# Reshaping a minibinder for a bacterial ABM domain-containing protein

The binder covers a surface of this bacterial ABM domain-containing protein where helices meet β-strands. Methionine, leucine, phenylalanine and valine side chains lie there among polar groups and accessible backbone. All structures and effects on binding described here come from computation, not experiment.

Target sequence: MYKQLFLLHKSEDDKALSHFKENIIAHLSELSEKKINLAKVESNLLLDQKYSYFCEIVFDSKDKMNELMNSKTGKQLTKDLMDFHKLITVISINYDIEE

Starting binder, a helical protein of 81 residues: SSEVDELAQELSEKLHVRLSKYGVKKKEFERMVRAGRGDGEPKDLLGSVAWEVFASLQQFDGADKDELIDDALDALFEVFN

Predicted starting complex, target first:
């Protein structure tokens, strides 16, 4: 199992959240054929933190993720990065841990 | 295959030449390209390679990270277009 976490940054761009929902989440939902849930990041840390919203997507494997990212929808998502990468952080998680 | 490995080296060299001013070593680009390539065919790897390069470069601790990512994505779109 391979997971990606998408964290939207806090910003003064009034359209950042709508872009996140309409481009990132919508394309991830189409890519996975699953509903992608938007979540709000709560401020409960001792330090100020830079994230406002969150979503996650799960793939069966890294290879499956790579395959889907090269689909028509995946390439559109990648093109969106050119204009939007400054407002998101992506964390990749691999559950297949070997000892 | 050897053709896939040669493409990965060539992409990594082009990325390194363009991006060496940011202090990222060629070996790191080779890792990113290989990770994004997987077992796929070379000519249709833009999505996964660009995604891996972006995700990897987000982890760099530098003041010019956003400019680095802009330049890296531009270079990849030039190579694959």

Each variant is made from the best design so far, called the parent, and compared with it. Replacements are always in the binder, and the residues they contact belong to the target.

## Variant 1

A50M, A55V and L73F enlarge three side chains. Ala50 grazes target Thr78, Ala55 has no lasting partner, and Leu73 rests on Leu81 and Met82. The score is essentially unchanged, so the parent stays. Met50 meets Thr78, Val55 reaches Val90 and Phe73 adds His85, but lost contacts with target Ile88 and Lys79 may offset these gains.

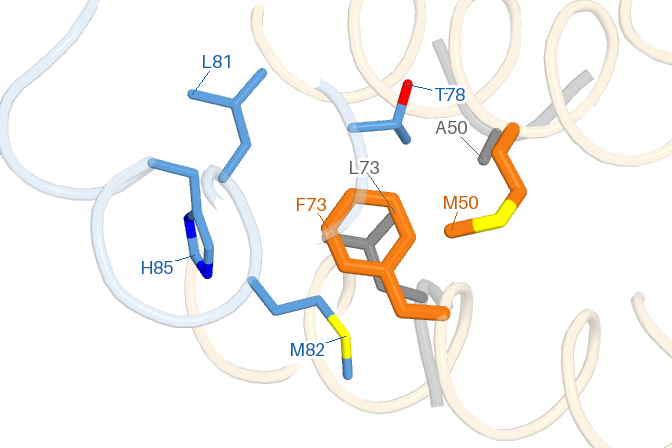
L73F and A50M beside target Thr78, Leu81, Met82 and His85, with old side chains gray, new ones orange and target residues blue. The close-ups each come from a single predicted structure, whose polar contacts are dashed; some don't hold up in repeat predictions, and the text doesn't count them.

## Variant 2

L45M and W51M accompany L73F. Leu45 brushes target Asn70, and Leu73 touches Leu81 and Met82. Trp51 hydrogen-bonds to Gln4 and contacts Phe6, Met69, Leu77, Leu81 and Val90. The combination is predicted to stabilize the complex and becomes the parent.

Met51 retains packing against Gln4, Phe6, Met69 and Leu81, Phe73 adds His85, and Met45 stays peripheral. Binder Ala50 now meets Thr78. Flexible methionine may let the helix settle better, although no replacement is isolated.

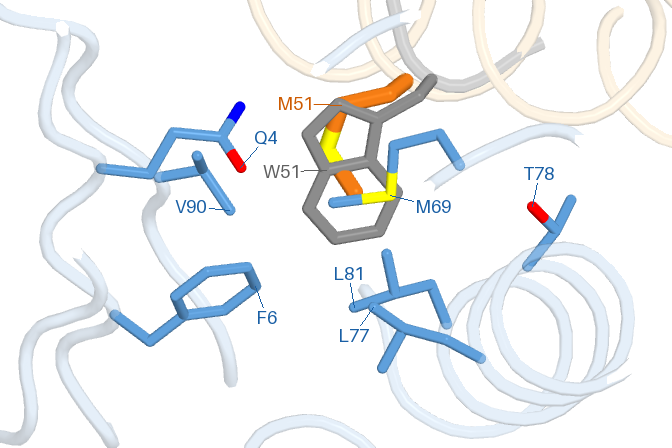
W51M among target Gln4, Phe6, Met69 and Leu81.

## Variant 3

G47Q and F54A alter binder helix 3, where Gly47 makes a backbone hydrogen bond to target Asn70 and Phe54 lies against Leu81, His85, Ile88 and Val90. The variant is far inferior by the score and cannot be placed reliably. Crowding at 47 and lost hydrophobic packing at 54 are both plausible causes.

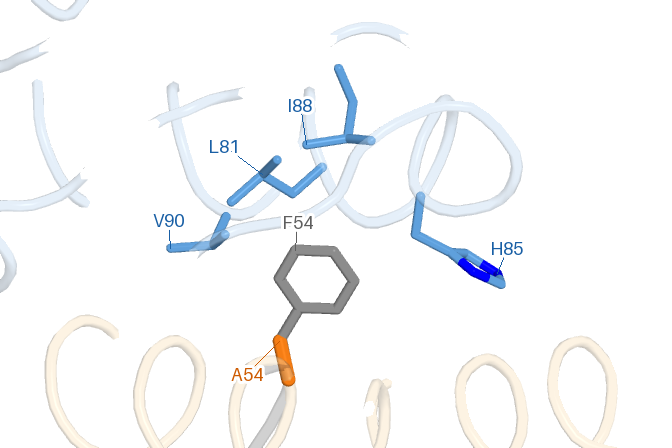
F54A laid onto the parent's pose, near target Leu81, His85, Ile88 and Val90.

## Variant 4

M51H changes the methionine touching target Gln4, Phe6, Met69 and Leu81, while E52D shortens the salt-bridge partner of Lys62. The pair is predicted to destabilize the complex greatly. Asp52 keeps the bridge. His51 hydrogen-bonds to Gln4 but leaves Phe6 and Leu81, suggesting that a polar ring poorly suits this mostly hydrophobic patch.

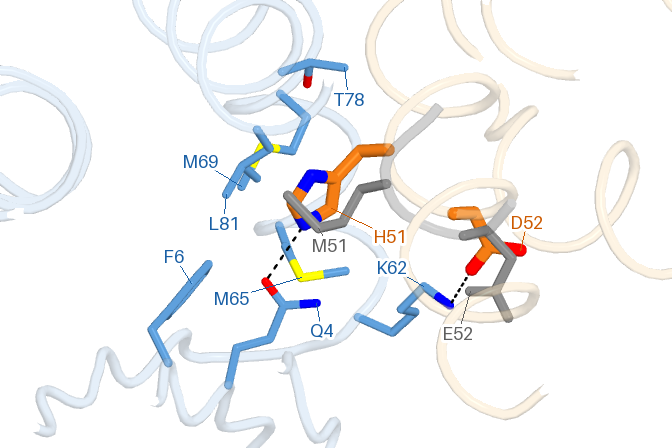
M51H and E52D with target Gln4, Phe6, Lys62 and Met69.

## Variant 5

G38V and A63P replace two loop residues without persistent target contacts. The result is superior by the score, and both are carried forward. Val38 rests against target Asn66, and binder Ala35 gains a backbone hydrogen bond to Lys62. Pro63 still has no partner but might stiffen its loop.

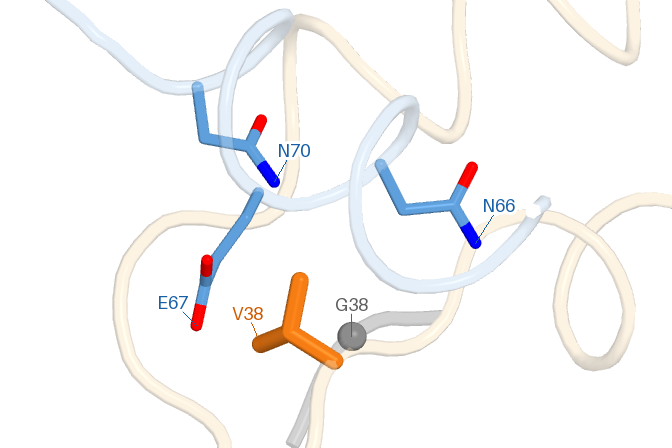
G38V near target Asn66, Glu67 and Asn70.

## Variant 6

D44Y and D70H replace two acids: Asp44 forms a salt bridge with target Lys75, and Asp70 hydrogen-bonds to His85. A large destabilization is predicted, with no trustworthy pose. The rings may be unable to reproduce the carboxylates' polar interactions.

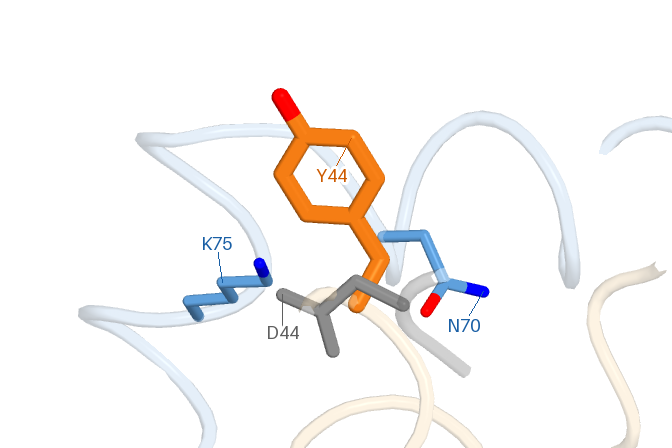
D44Y beside target Asn70 and Lys75.

## Variant 7

In V38S with Q58E, the outgoing valine touches target Asn66, while the glutamine touches Thr89 and hydrogen-bonds to the backbone of Ile88 and Val90. By the score, this variant is inferior. Ser38 bonds to Asn70 and Glu58 to Thr89, but both backbone bonds disappear. Glutamate lacks the amide's hydrogen donor, which probably matters along this strand.

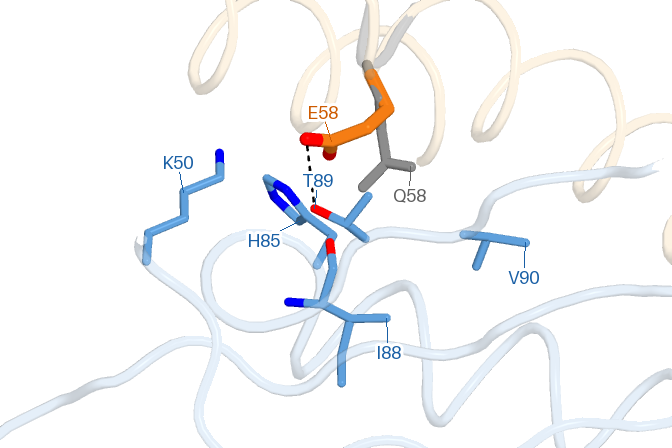
Q58E alongside target Ile88, Thr89 and Val90.

## Variant 8

F54R changes the ring contacting target Leu81, His85, Ile88 and Val90, and D66T changes the aspartate against Lys86. Together they are predicted to destabilize the complex severely, and no dependable pose emerges. Burying a charge among hydrophobic side chains is a likely cost.

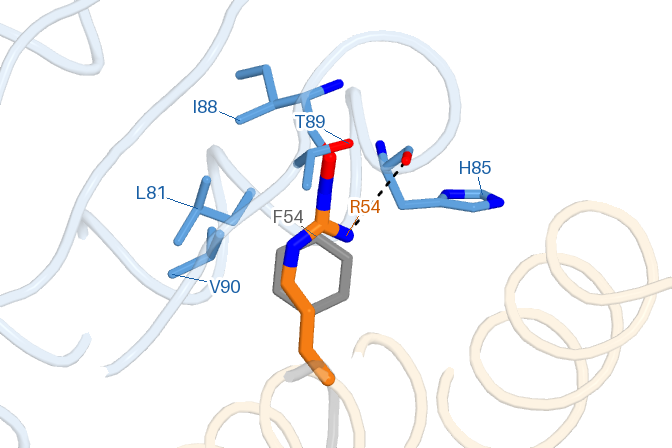
F54R with target Leu81, His85, Ile88 and Val90.

## Variant 9

L46K and S48R introduce positive charges. Leu46 only skims target Asn70, whereas Ser48 touches Asn66 and makes backbone and side-chain hydrogen bonds to Asn70. The variant is far inferior by the score, its placement uncertain. Arginine may be too long for the space serine occupies.

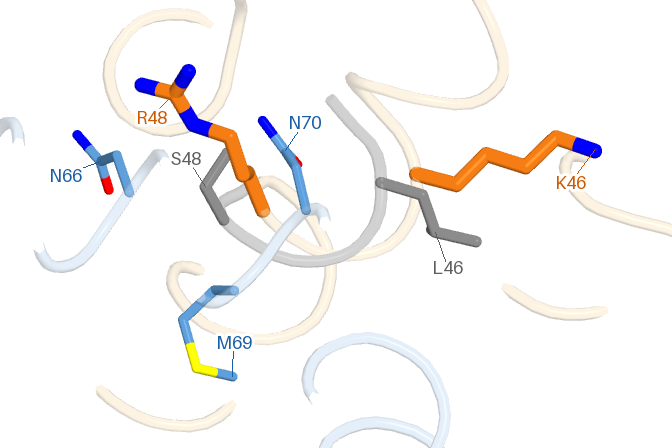
S48R and L46K near target Asn66, Met69 and Asn70.

## Variant 10

L46Y, A50M and A55V enlarge residues with little contact: Leu46 grazes target Asn70, Ala50 grazes Thr78, and Ala55 has no regular partner. Predicted stability is about level, and the parent remains. Tyr46 makes a backbone hydrogen bond to Asn70, Met50 covers Thr78 and Met82, and Val55 meets Val90. Losses elsewhere, including binder Met51's contact with Phe6, may cancel the benefit.

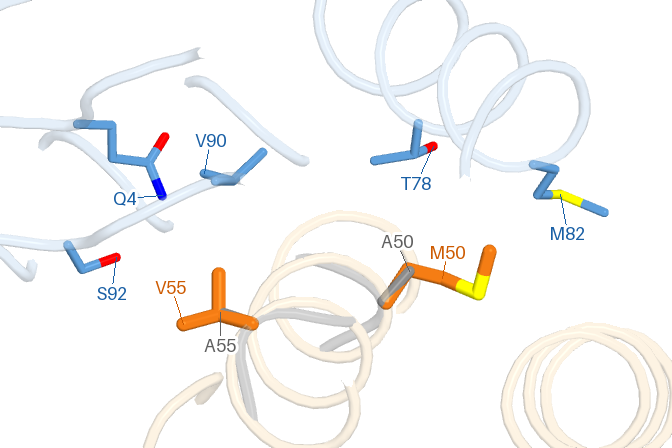
A50M and A55V with target Thr78, Met82 and Val90.

## Variant 11

L46Y and A55V again replace the leucine skimming target Asn70 and the unpartnered alanine, this time leaving Ala50. They are predicted to stabilize the complex greatly and give the new parent.

Tyr46 now lies against Thr78, and Val55 against Val90. Binder Asp44 trades its Lys75 salt bridge for a backbone hydrogen bond to Asn70, and binder Asp39 no longer sits near like-charged Asp63. Only A50M separates this design from variant 10, so Met50 erases the gain there, perhaps by taking tyrosine's place on Thr78.

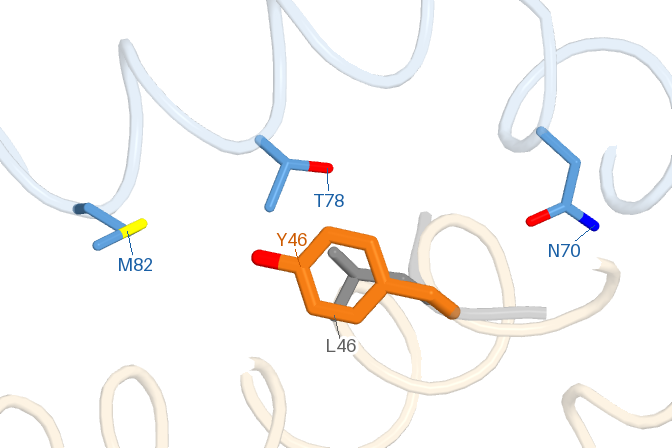
L46Y beside target Asn70, Thr78 and Met82.

## Variant 12

V38G, G47A and M51Y affect valine's contact with target Asn66, glycine's backbone bond to Asn70, and methionine's packing against Gln4, Met69 and Leu81. This set is inferior by the score. Ala47 keeps its bond and Tyr51 hydrogen-bonds to Gln4, but Gly38 leaves Asn66 and binder Tyr46 leaves Thr78. The lost packing may outweigh the new bond.

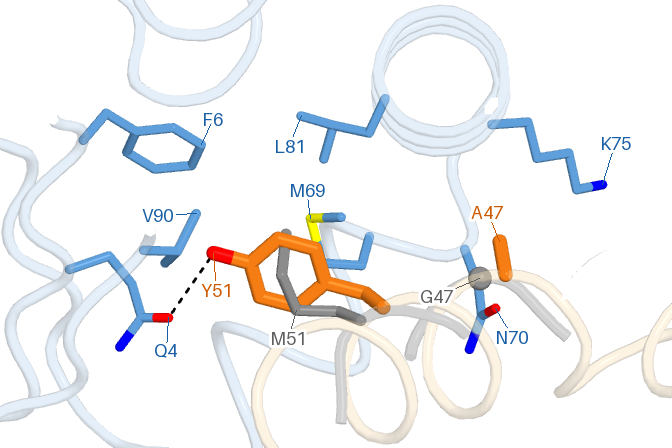
M51Y and G47A with target Gln4, Met69, Asn70 and Lys75.

## Variant 13

F54I, V55Q and D66E come together. Phe54 contacts target Leu81, His85 and Val90, Val55 touches Val90, and Asp66 touches Lys86. The replacements are predicted to destabilize the complex. Gln55 adds hydrogen bonds to Ser92 and Glu66 stays on Lys86, but Ile54 holds no lasting contact, probably because it lacks the ring's reach.

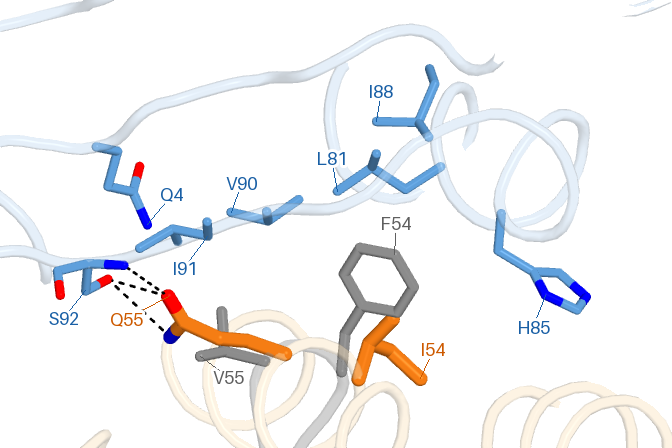
V55Q and F54I near target Leu81, His85, Val90 and Ser92.

## Variant 14

M51Y and F54I replace two residues that share target Leu81, with Met51 also touching Gln4 and Met69, and Phe54 touching His85 and Val90. The score rates the pair inferior. Tyr51 bonds to Gln4, while Ile54 shifts toward Thr78 and Met82. Binder Tyr46 loses Thr78 and binder Asp70 loses His85, suggesting a disturbed fit.

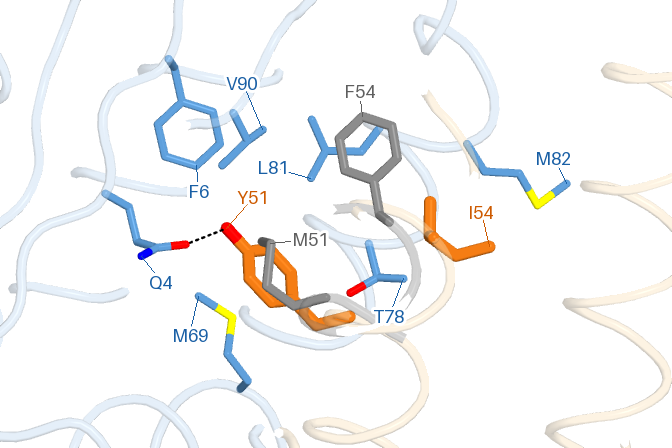
M51Y and F54I among target Gln4, Met69, Thr78, Leu81 and Met82.

## Variant 15

G47H and S48N enlarge two small residues that hydrogen-bond to target Asn70. The complex is predicted to be strongly destabilized. His47 reaches Lys75 and Thr78, and Asn48 stays against Asn66, but neither bonds to Asn70, nor does binder Asp44. Added bulk probably holds the helix away.

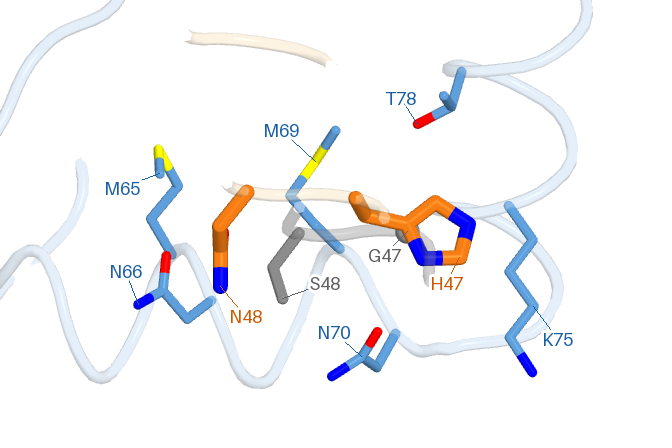
S48N and G47H with target Asn66, Asn70, Lys75 and Thr78.

## Variant 16

G47F and M51F place rings where glycine bonds to target Asn70 and methionine touches Gln4, Met69 and Leu81. The result is far inferior by the score. Phe47 exchanges Asn70 for Lys75 and Thr78, and Phe51 loses Gln4. Binder Ala35 and Val38 also lose their contacts, consistent with the rings displacing the binder.

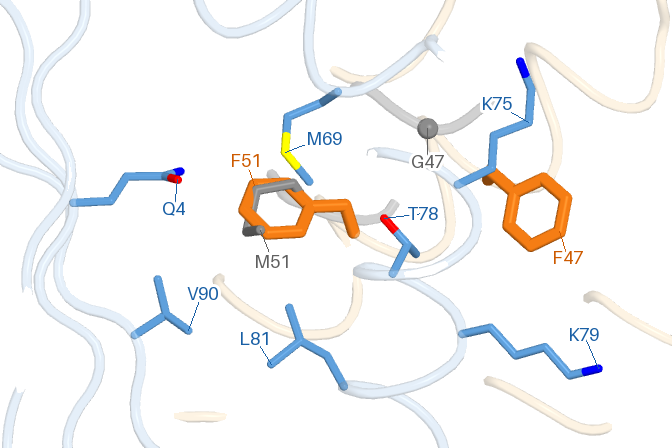
M51F and G47F near target Met69, Lys75, Thr78 and Leu81.

## Variant 17

A35E and Q58S act on separate helices. Ala35 makes backbone hydrogen bonds to target Lys62 and Asn66, and Gln58 bonds to the backbone of Ile88 and Val90. This pair is predicted to destabilize the complex sharply. Glu35 gains a Lys62 salt bridge, but Ser58 bonds only to Val90, and binder Phe73 loses Leu81 and His85. Serine may be too short to span both strand sites.

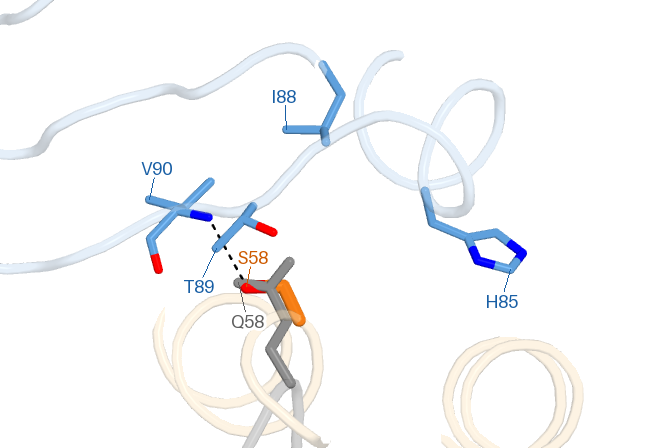
Q58S beside target His85, Ile88, Thr89 and Val90.

## Variant 18

Y46S, Q58H and D66W replace the tyrosine on target Thr78, the glutamine bonded to Ile88 and Val90, and the aspartate on Lys86. By the score, the variant is far inferior. Ser46 bonds through backbone to Asn70, His58 bonds to the backbone of His85 and Ile88, and Trp66 covers His85 and Lys86. These contacts apparently cannot replace tyrosine's packing and the Val90 bond.

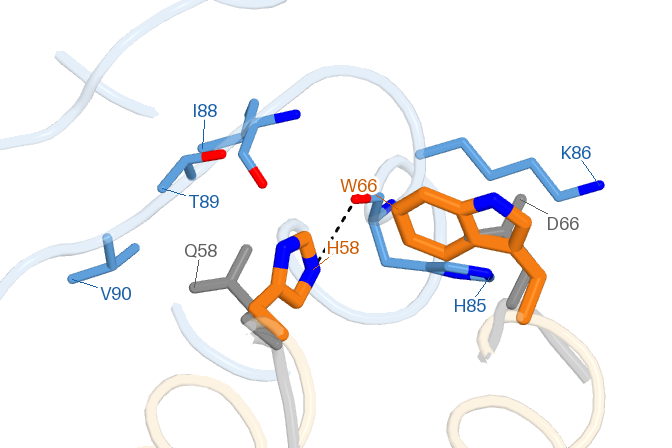
Q58H and D66W with target His85, Lys86, Ile88 and Val90.

## The final design and what the target wants

Variant 11 is the overall best, far superior to the start by the score and with a confidently predicted interface. It carries G38V, L45M, L46Y, W51M, A55V, A63P and L73F.

Final sequence: SSEVDELAQELSEKLHVRLSKYGVKKKEFERMVRAGRVDGEPKDMYGSVAMEVFVSLQQFDGPDKDELIDDAFDALFEVFN

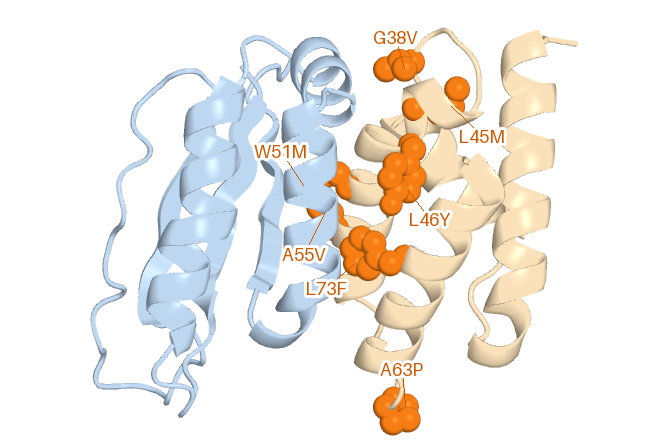
The whole final complex, with the target pale blue, the binder pale orange and side chains that differ from the start as orange spheres.

The predictions favor an interface carried by binder helix 3, with flexible Met51 against target Gln4, Met69 and Leu81, and aromatic Phe54 against Leu81, His85 and Val90. Around them, they favor hydrophobic packing by Tyr46 on Thr78, Val55 on Val90, Val38 on Asn66, and Phe73 across Thr78, Leu81, Met82 and His85.

The preferred polar contacts depend on size and geometry. Small Gly47 and Ser48 bond to target Asn70, while the amide of Gln58 spans the backbone of Ile88 and Val90. Acidic Glu52 and Asp70 remain paired with target Lys62 and His85.

The predictions disfavor bulk at binder positions 47 and 48, rings at 51, loss of the ring at 54 or the amide at 58, and methionine at 50 alongside Tyr46. Apart from the last, these preferences are inferred from grouped replacements.